Client: My target is a bacterial PhnB-like domain-containing protein: MAKIHAYLNFNGNCEDAFAFYKTVFHTDLIGTYRFGDMPADPNYPLNDGDKRKIMHTALMINADSMLMGSDCIENFGHKATPGTNTYIMLDVESAEEAQKLYDALVVNAQNIEMPLGEQFFAELYASFTDQFGIAWMIHYEGKNQMMNQQ

The starting minibinder, 68 residues long, is: SYEKRHRKLKRRFKKLAKRMFRAIMKDLQKRMGIKDPNFMDQMDDFFDDNQAKHDEAPLDRIVDKLLQ

Predicted starting complex, target first:
């Protein structure tokens, strides 16, 4: 059975993003690797700015899900282009967890489509784009669980 | 036991991290046009060296938190 992990691309701020995410999820980075950590190769020189960019980093959101990221290096034909068609949904088991995640992730959000609040399908729900351009949904079904028990 | 579950989850995370790192390095090798036949061996050594120097206390705390 396939598992889902998220791989996030950035254009130079992956380090700042993952410093933020490890705080949000109360976790730590499994590893962080920069382009400048590679052995130098005169066939593909890196400027000092690109050397500092993140080649790969990762954290565990929970026992089964990994969040990974890297910076794109435009000189090598790779650029992250923000889109509107993908969200990461955080499905949580308590109102407290929903509120804590929302309060942390929404800081300096680029866009808040639906602020955290009650909906007909969920006790708490939010939809927004965070300060790094990553789109999130937070869902706590809550008291609708009584309907699901019937 | 707790110790067995802890070791299993920690090993699973390390394996996943290495698999993903290797996949990304192979993609990078292709995109950058790196022709060095030893490139992936160098990246494997780099990963292993980074893991050996890495303080495992954060990973142990993550695993402990997830098992409780």
């Amino acid at each position: 059975m396939a598992k889902i992990h998220a791989y996030l691309n950035f254009n130079g701020n992956c380090e700042d993003a993952f410093a933020f995410y490890k705080t949000v999820f109360h976790t730590d980075l499994i590893g962080t690797y920069r382009f400048g950590d590679m052995p130098a190769d005169p066939n593909y020189p890196l400027n000092d700015g690109d050397k500092r960019k993140i080649m790969h980093t990762a954290l565990m959101i929970n026992a089964d899900s990994m969040l990974m990221g890297s910076d794109c290096i435009e000189n090598f034909g790779h650029k992250a282009t923000p889109g509107t068609n993908t969200y990461i949904m955080l499905d949580v088991e308590s109102a407290e967890e929903a509120q804590k995640l929302y309060d942390a992730l929404v800081v300096n959000a680029q866009n808040i489509e639906m602020p955290l609040g009650e909906q007909f399908f969920a006790e708490l729900y939010a939809s927004f784009t965070d300060q790094f351009g990553i789109a999130w949904m937070i869902h706590y079904e809550g008291k609708n669980q009584m309907m699901n028990q019937q | 036991s707790y110790e067995k579950r802890h070791r299993k989850l920690k090993r699973r995370f390390k394996k996943l991290a290495k698999r993903m790192f290797r996949a990304i390095m192979k993609d990078l090798q292709k995109r950058m046009g790196i022709k060095d036949p030893n490139f992936m061996d160098q990246m494997d050594d780099f990963f292993d060296d980074n893991q050996a120097k890495h303080d495992e206390a954060p990973l142990d705390r993550i695993v402990d938190k997830l098992l409780q």

What is the site like?

Consultant: Two binder helices lie across the target's strands and nearby loops. The first sets hydrophobic side chains against target Y7, M55, M60, M66 and M68. The second covers target D28, Y33 and M38, with several hydrogen bonds. None of these binders has been made or assayed, so all structures and binding effects are predictions.

Client: What does I to V at position 62 do?

Consultant: Binder I62, in the second helix, rests against target D28. The swap is predicted to be neutral, so the starting design remains the current lead. Valine only grazes target T27 and D28, suggesting that the lost packing counts for little.

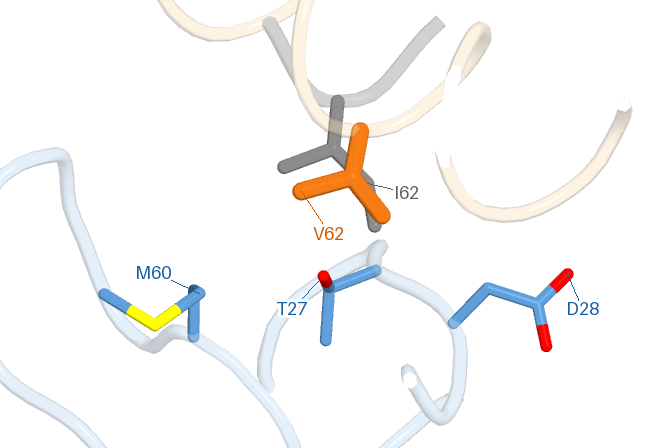
I to V at position 62, with the old side chain gray, the new one orange, and target T27, D28 and M60 blue. Each close-up shows one of several predicted models, with close polar atoms joined by dashes; the text goes by what most predictions agree on, which may be fewer bonds.

Client: And R to F at position 12?

Consultant: In the first helix, binder R12 forms a salt bridge with target D64 and a hydrogen bond to the backbone of target A63, though it lies near the target's positive K3. Predicted affinity falls. The mutant has no reliable modelled placement, but phenylalanine can make neither polar interaction, which may explain the loss.

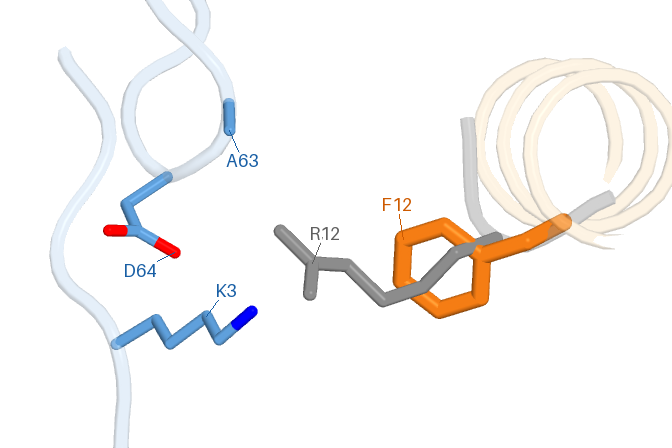
R to F at position 12, with target K3, A63 and D64.

Client: What about R to F at position 31?

Consultant: Binder R31, late in the first helix, just brushes target F76 and H78. This mutant is a poorer predicted binder. Its position on the target is too uncertain for contacts to explain why.

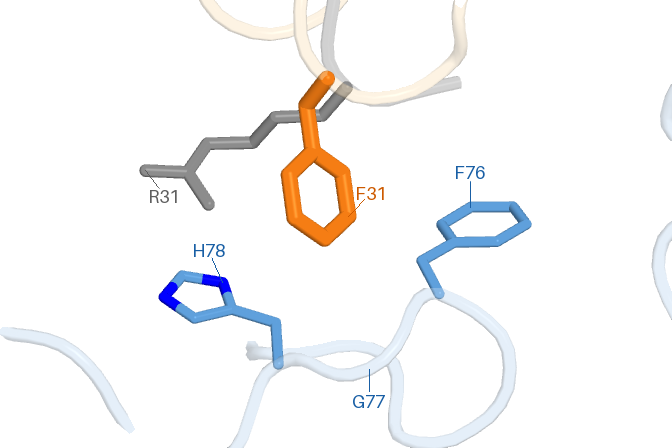
R to F at position 31, with target F76, G77 and H78.

Client: How does N to W at position 50 fare?

Consultant: Binder N50, in the second helix, lies against target Y33 and hydrogen-bonds to it. The swap is predicted to weaken binding. Tryptophan touches target I30, G31 and Y33 but drops that bond, and binder R12 loses its bond to target A63. The added surface apparently fails to repay those losses.

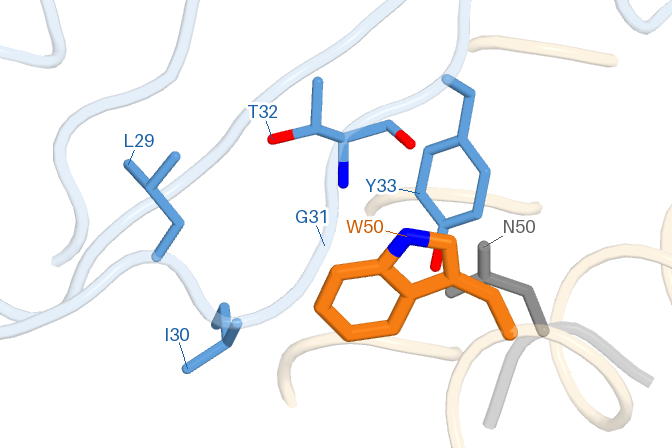
N to W at position 50, with target L29 through Y33.

Client: What happens with I to L at position 34?

Consultant: Binder I34 sits in the loop between the helices, against target Y44. Predicted affinity is essentially unchanged. Leucine keeps that contact, as one might expect from a hydrophobic side chain of equal size.

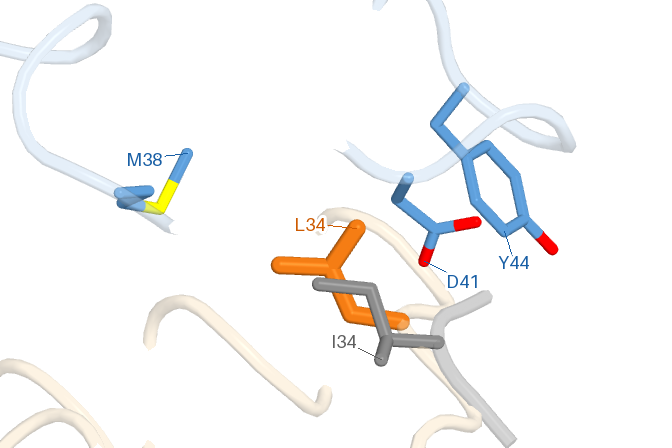
I to L at position 34, with target M38, D41 and Y44.

Client: And D to Y at position 55?

Consultant: Binder D55, in the second helix, has no lasting contact with the target. Predicted affinity rises sharply, and this mutant becomes the current lead. Tyrosine lies over target I30 and G31 and hydrogen-bonds to target Y33, while binder H54 gains a backbone-to-backbone bond with target G31. The ring probably covers a stretch of strand that the short, charged aspartate leaves unused.

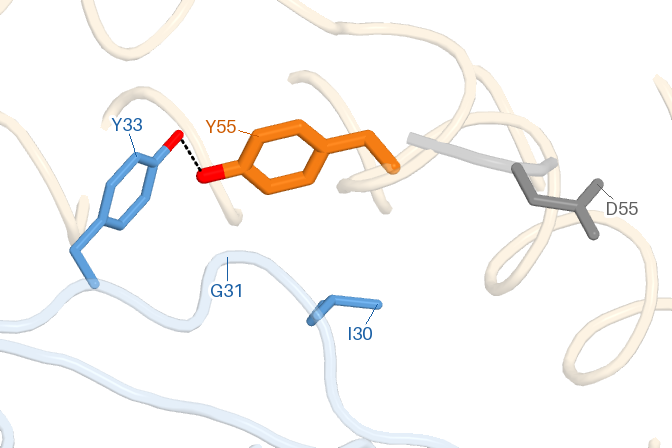
D to Y at position 55, with target I30, G31 and Y33 and the old binder superimposed on the new pose.

Client: With that tyrosine in place, what does K to N at position 35 do?

Consultant: Binder K35, in the loop, has no consistent target partner. Predicted binding stays about level, so the swap is not kept. Asparagine only skims target Y44, presumably too lightly to matter.

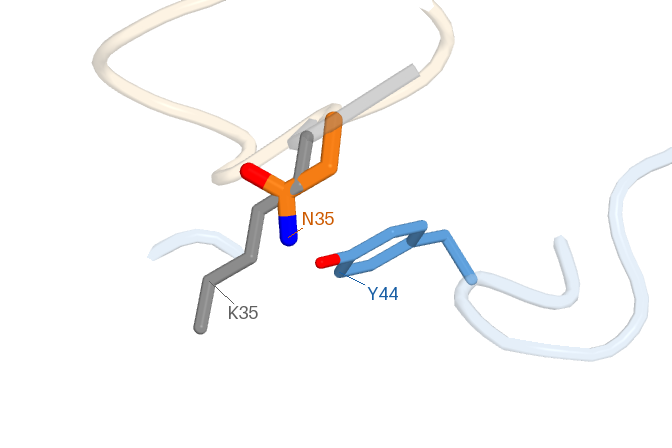
K to N at position 35, with target Y44.

Client: How about R to I at position 31?

Consultant: In the current lead, binder R31 makes only glancing contact with target H78. The swap is predicted to be deleterious. Isoleucine grazes target F76, and binder F46 and H54 lose their backbone hydrogen bonds to the target. Since phenylalanine also fares poorly here, the position may prefer a flexible, polar side chain.

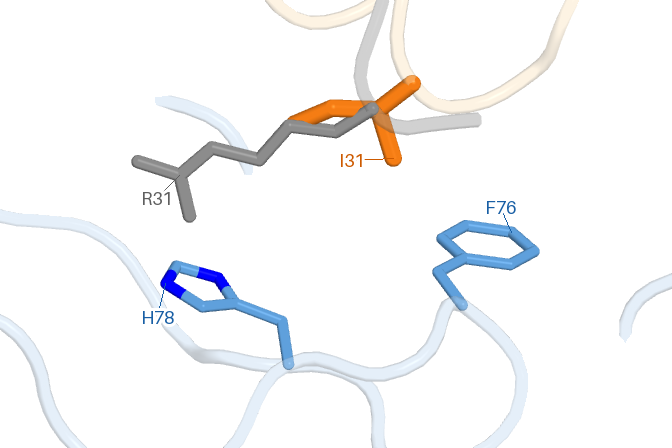
R to I at position 31, with target F76 and H78.

Client: And F to W at position 46?

Consultant: Binder F46, in the second helix, contacts target D37, M38 and P39, and its backbone hydrogen-bonds to target Y33. Predicted affinity falls steeply. Tryptophan touches all four and bonds to the backbone of target D37 instead, but binder L16, M20 and F21 lose contacts with target M60, M66 and H56, respectively. In this particular sequence, the larger ring may unsettle the first helix.

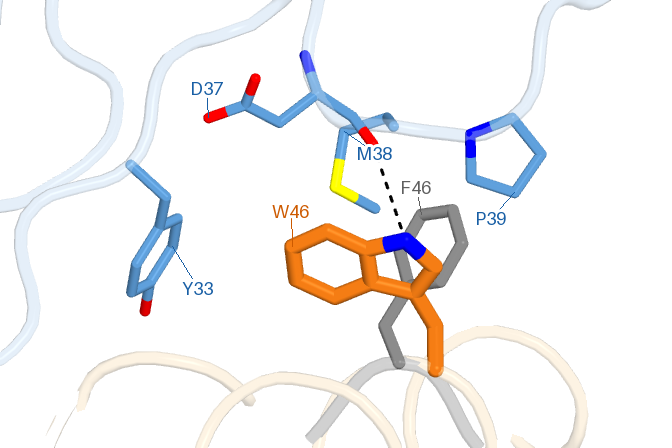
F to W at position 46, with target Y33, D37, M38 and P39 and the old binder superimposed on the new pose.

Client: What does L to F at position 28 do?

Consultant: Binder L28, in the first helix, nestles against target F35 and M55. The result is a poorer predicted binder. Phenylalanine keeps target F35 and reaches M38 and F76, but leaves M55, while binder L16 and M20 each lose a methionine contact. Leucine's smaller shape probably seats the helix better.

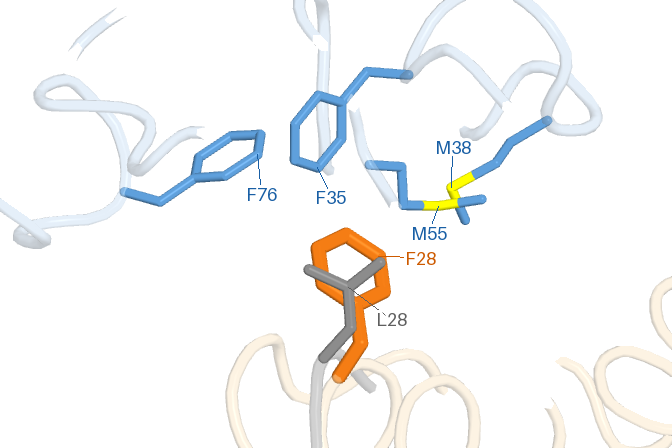
L to F at position 28, with target F35, M38, M55 and F76.

Client: And F to I at position 13?

Consultant: Binder F13, in the first helix, leans on target M60 and A63. This swap is predicted to strengthen binding greatly, and it joins Y55 in the current lead. Isoleucine touches only target M60, but binder M43 now meets target M38, and binder F47 and N50 settle against target Y33. The smaller side chain may let the whole binder sit better. That is tentative, because binder F46, H54 and Y55 each lose a hydrogen bond.

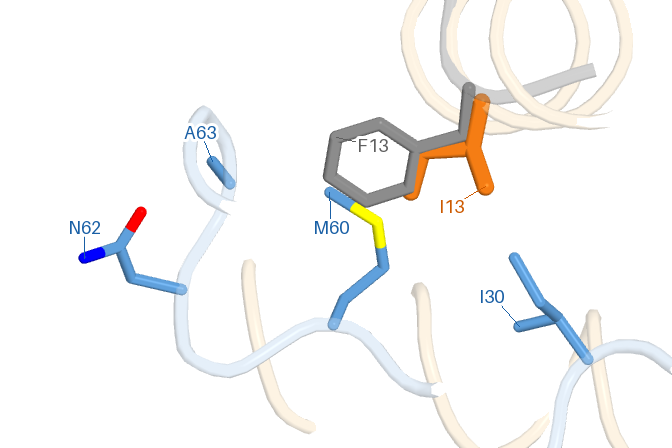
F to I at position 13, with target I30, M60, N62 and A63.

Client: What comes of I to W at position 34?

Consultant: Binder I34 still rests on target Y44. Predicted affinity falls. Tryptophan touches both target Y44 and M38, while binder M32 loses its contact with that methionine. As leucine is tolerated here, the bulky ring may be displacing a useful neighbor.

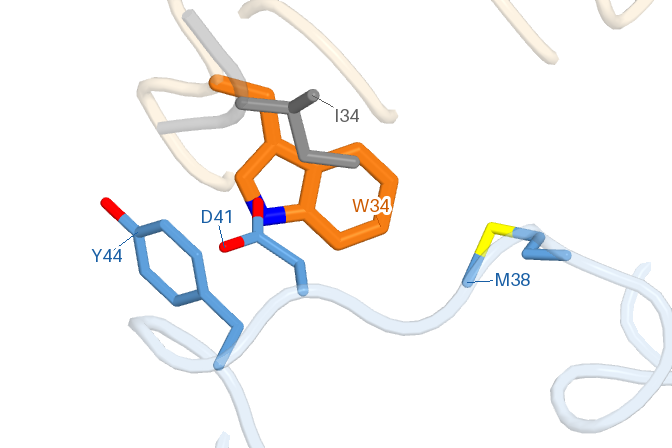
I to W at position 34, with target M38, D41 and Y44.

Client: How does F to V at position 46 fare?

Consultant: Binder F46 now lies against target Y33 and D37. The predicted effect is neutral, leaving the current lead unchanged. Valine scarcely reaches either residue, so an aromatic ring seems dispensable here.

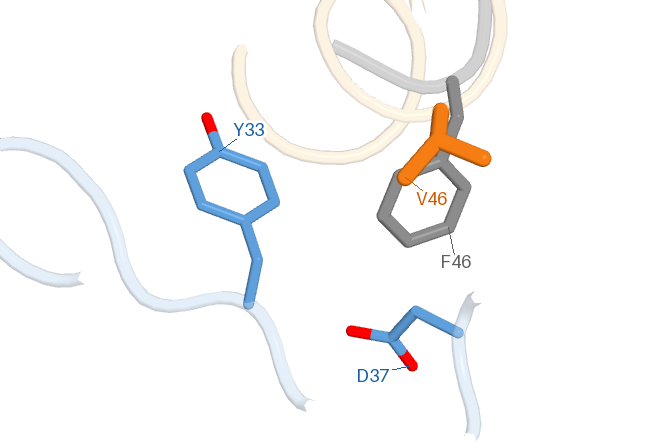
F to V at position 46, with target Y33 and D37.

Client: And Y to D at position 55?

Consultant: In the current lead, binder Y55 covers target L29, I30 and G31 and hydrogen-bonds to the backbone of target T32. Restoring aspartate is predicted to weaken binding. It makes no stable contact, and binder Q51 loses its bond to target Y33. Tyrosine thus seems useful with either residue at position 13, probably through its packing on the strand.

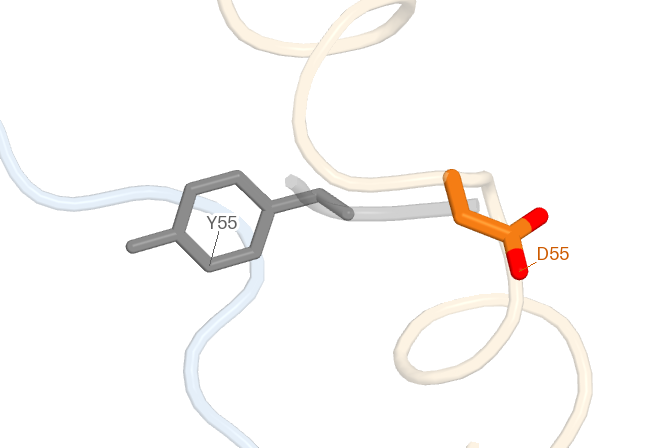
Y to D at position 55, with the old binder superimposed on the new pose and no target residue near enough to draw.

Client: What does F to W at position 46 do now that the binder carries I13?

Consultant: Binder F46 starts out against target Y33 and D37. This time predicted affinity holds about steady, and the swap is not kept. Tryptophan adds target M38, P39 and M55. Binder L16 again loses target M60, but binder M20 and F21 keep their contacts. Isoleucine at position 13 may leave more freedom to accommodate the ring, so a swap's effect can depend on a distant residue.

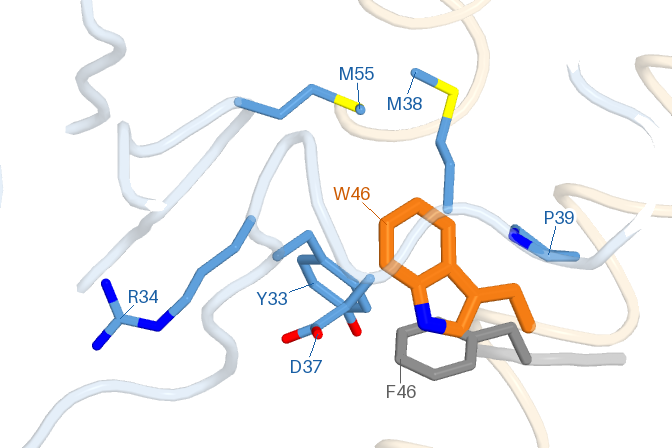
F to W at position 46, with target Y33, R34, D37, M38, P39 and M55.

Client: And L to W at position 9?

Consultant: Binder L9, early in the first helix, lightly brushes target A63. The swap is predicted to be deleterious. Tryptophan meets that alanine more fully, but binder R31 loses a hydrogen bond to target H78, and binder M43 leaves target M38. Bulk at one end may shift the binder at the other.

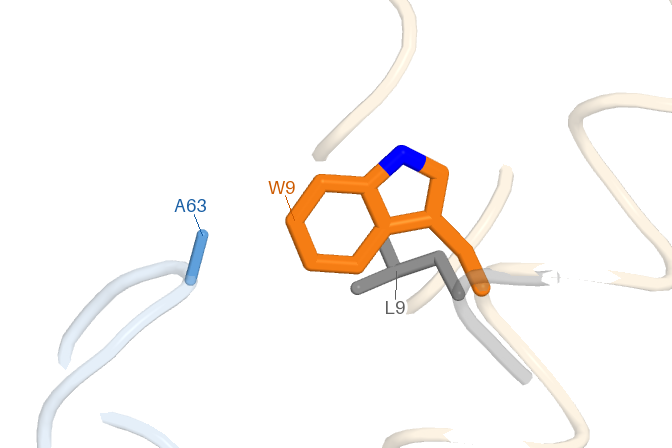
L to W at position 9, with target A63.

Client: Which design comes out best overall?

Consultant: The mutant combining D to Y at position 55 with F to I at position 13, a far better predicted binder than the start, with a confidently modelled interface. Its sequence is: SYEKRHRKLKRRIKKLAKRMFRAIMKDLQKRMGIKDPNFMDQMDDFFDDNQAKHYEAPLDRIVDKLLQ

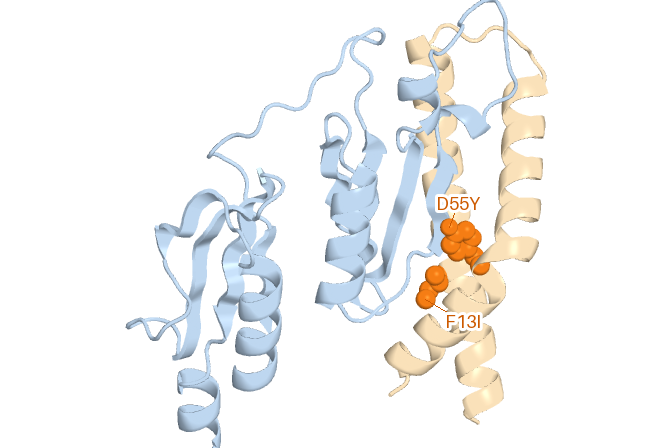
The final complex, with the target pale blue, the binder pale orange, and the changed binder side chains I13 and Y55 as orange spheres.

Client: So what does this target want from a binder?

Consultant: The predictions favor tyrosine at binder position 55, over target L29 to G31, and isoleucine rather than phenylalanine at 13, against target M60. They also favor leucine at 28 and a medium aliphatic side chain at 34. Among polar residues, they favor keeping binder R12 for target D64, binder N50 for target Y33, and binder R31 near target H78. Binder L16, M20, F21, I24 and M25 form the modelled hydrophobic face, though no swap probes them.

Binder positions 35 and 62 tolerate the swaps tried, and 46 accepts valine. The main thing to avoid is extra aromatic bulk where the binder already touches the target. It lowers predicted affinity at 9, 12, 28, 31, 34 and 50, and is at best neutral at 46.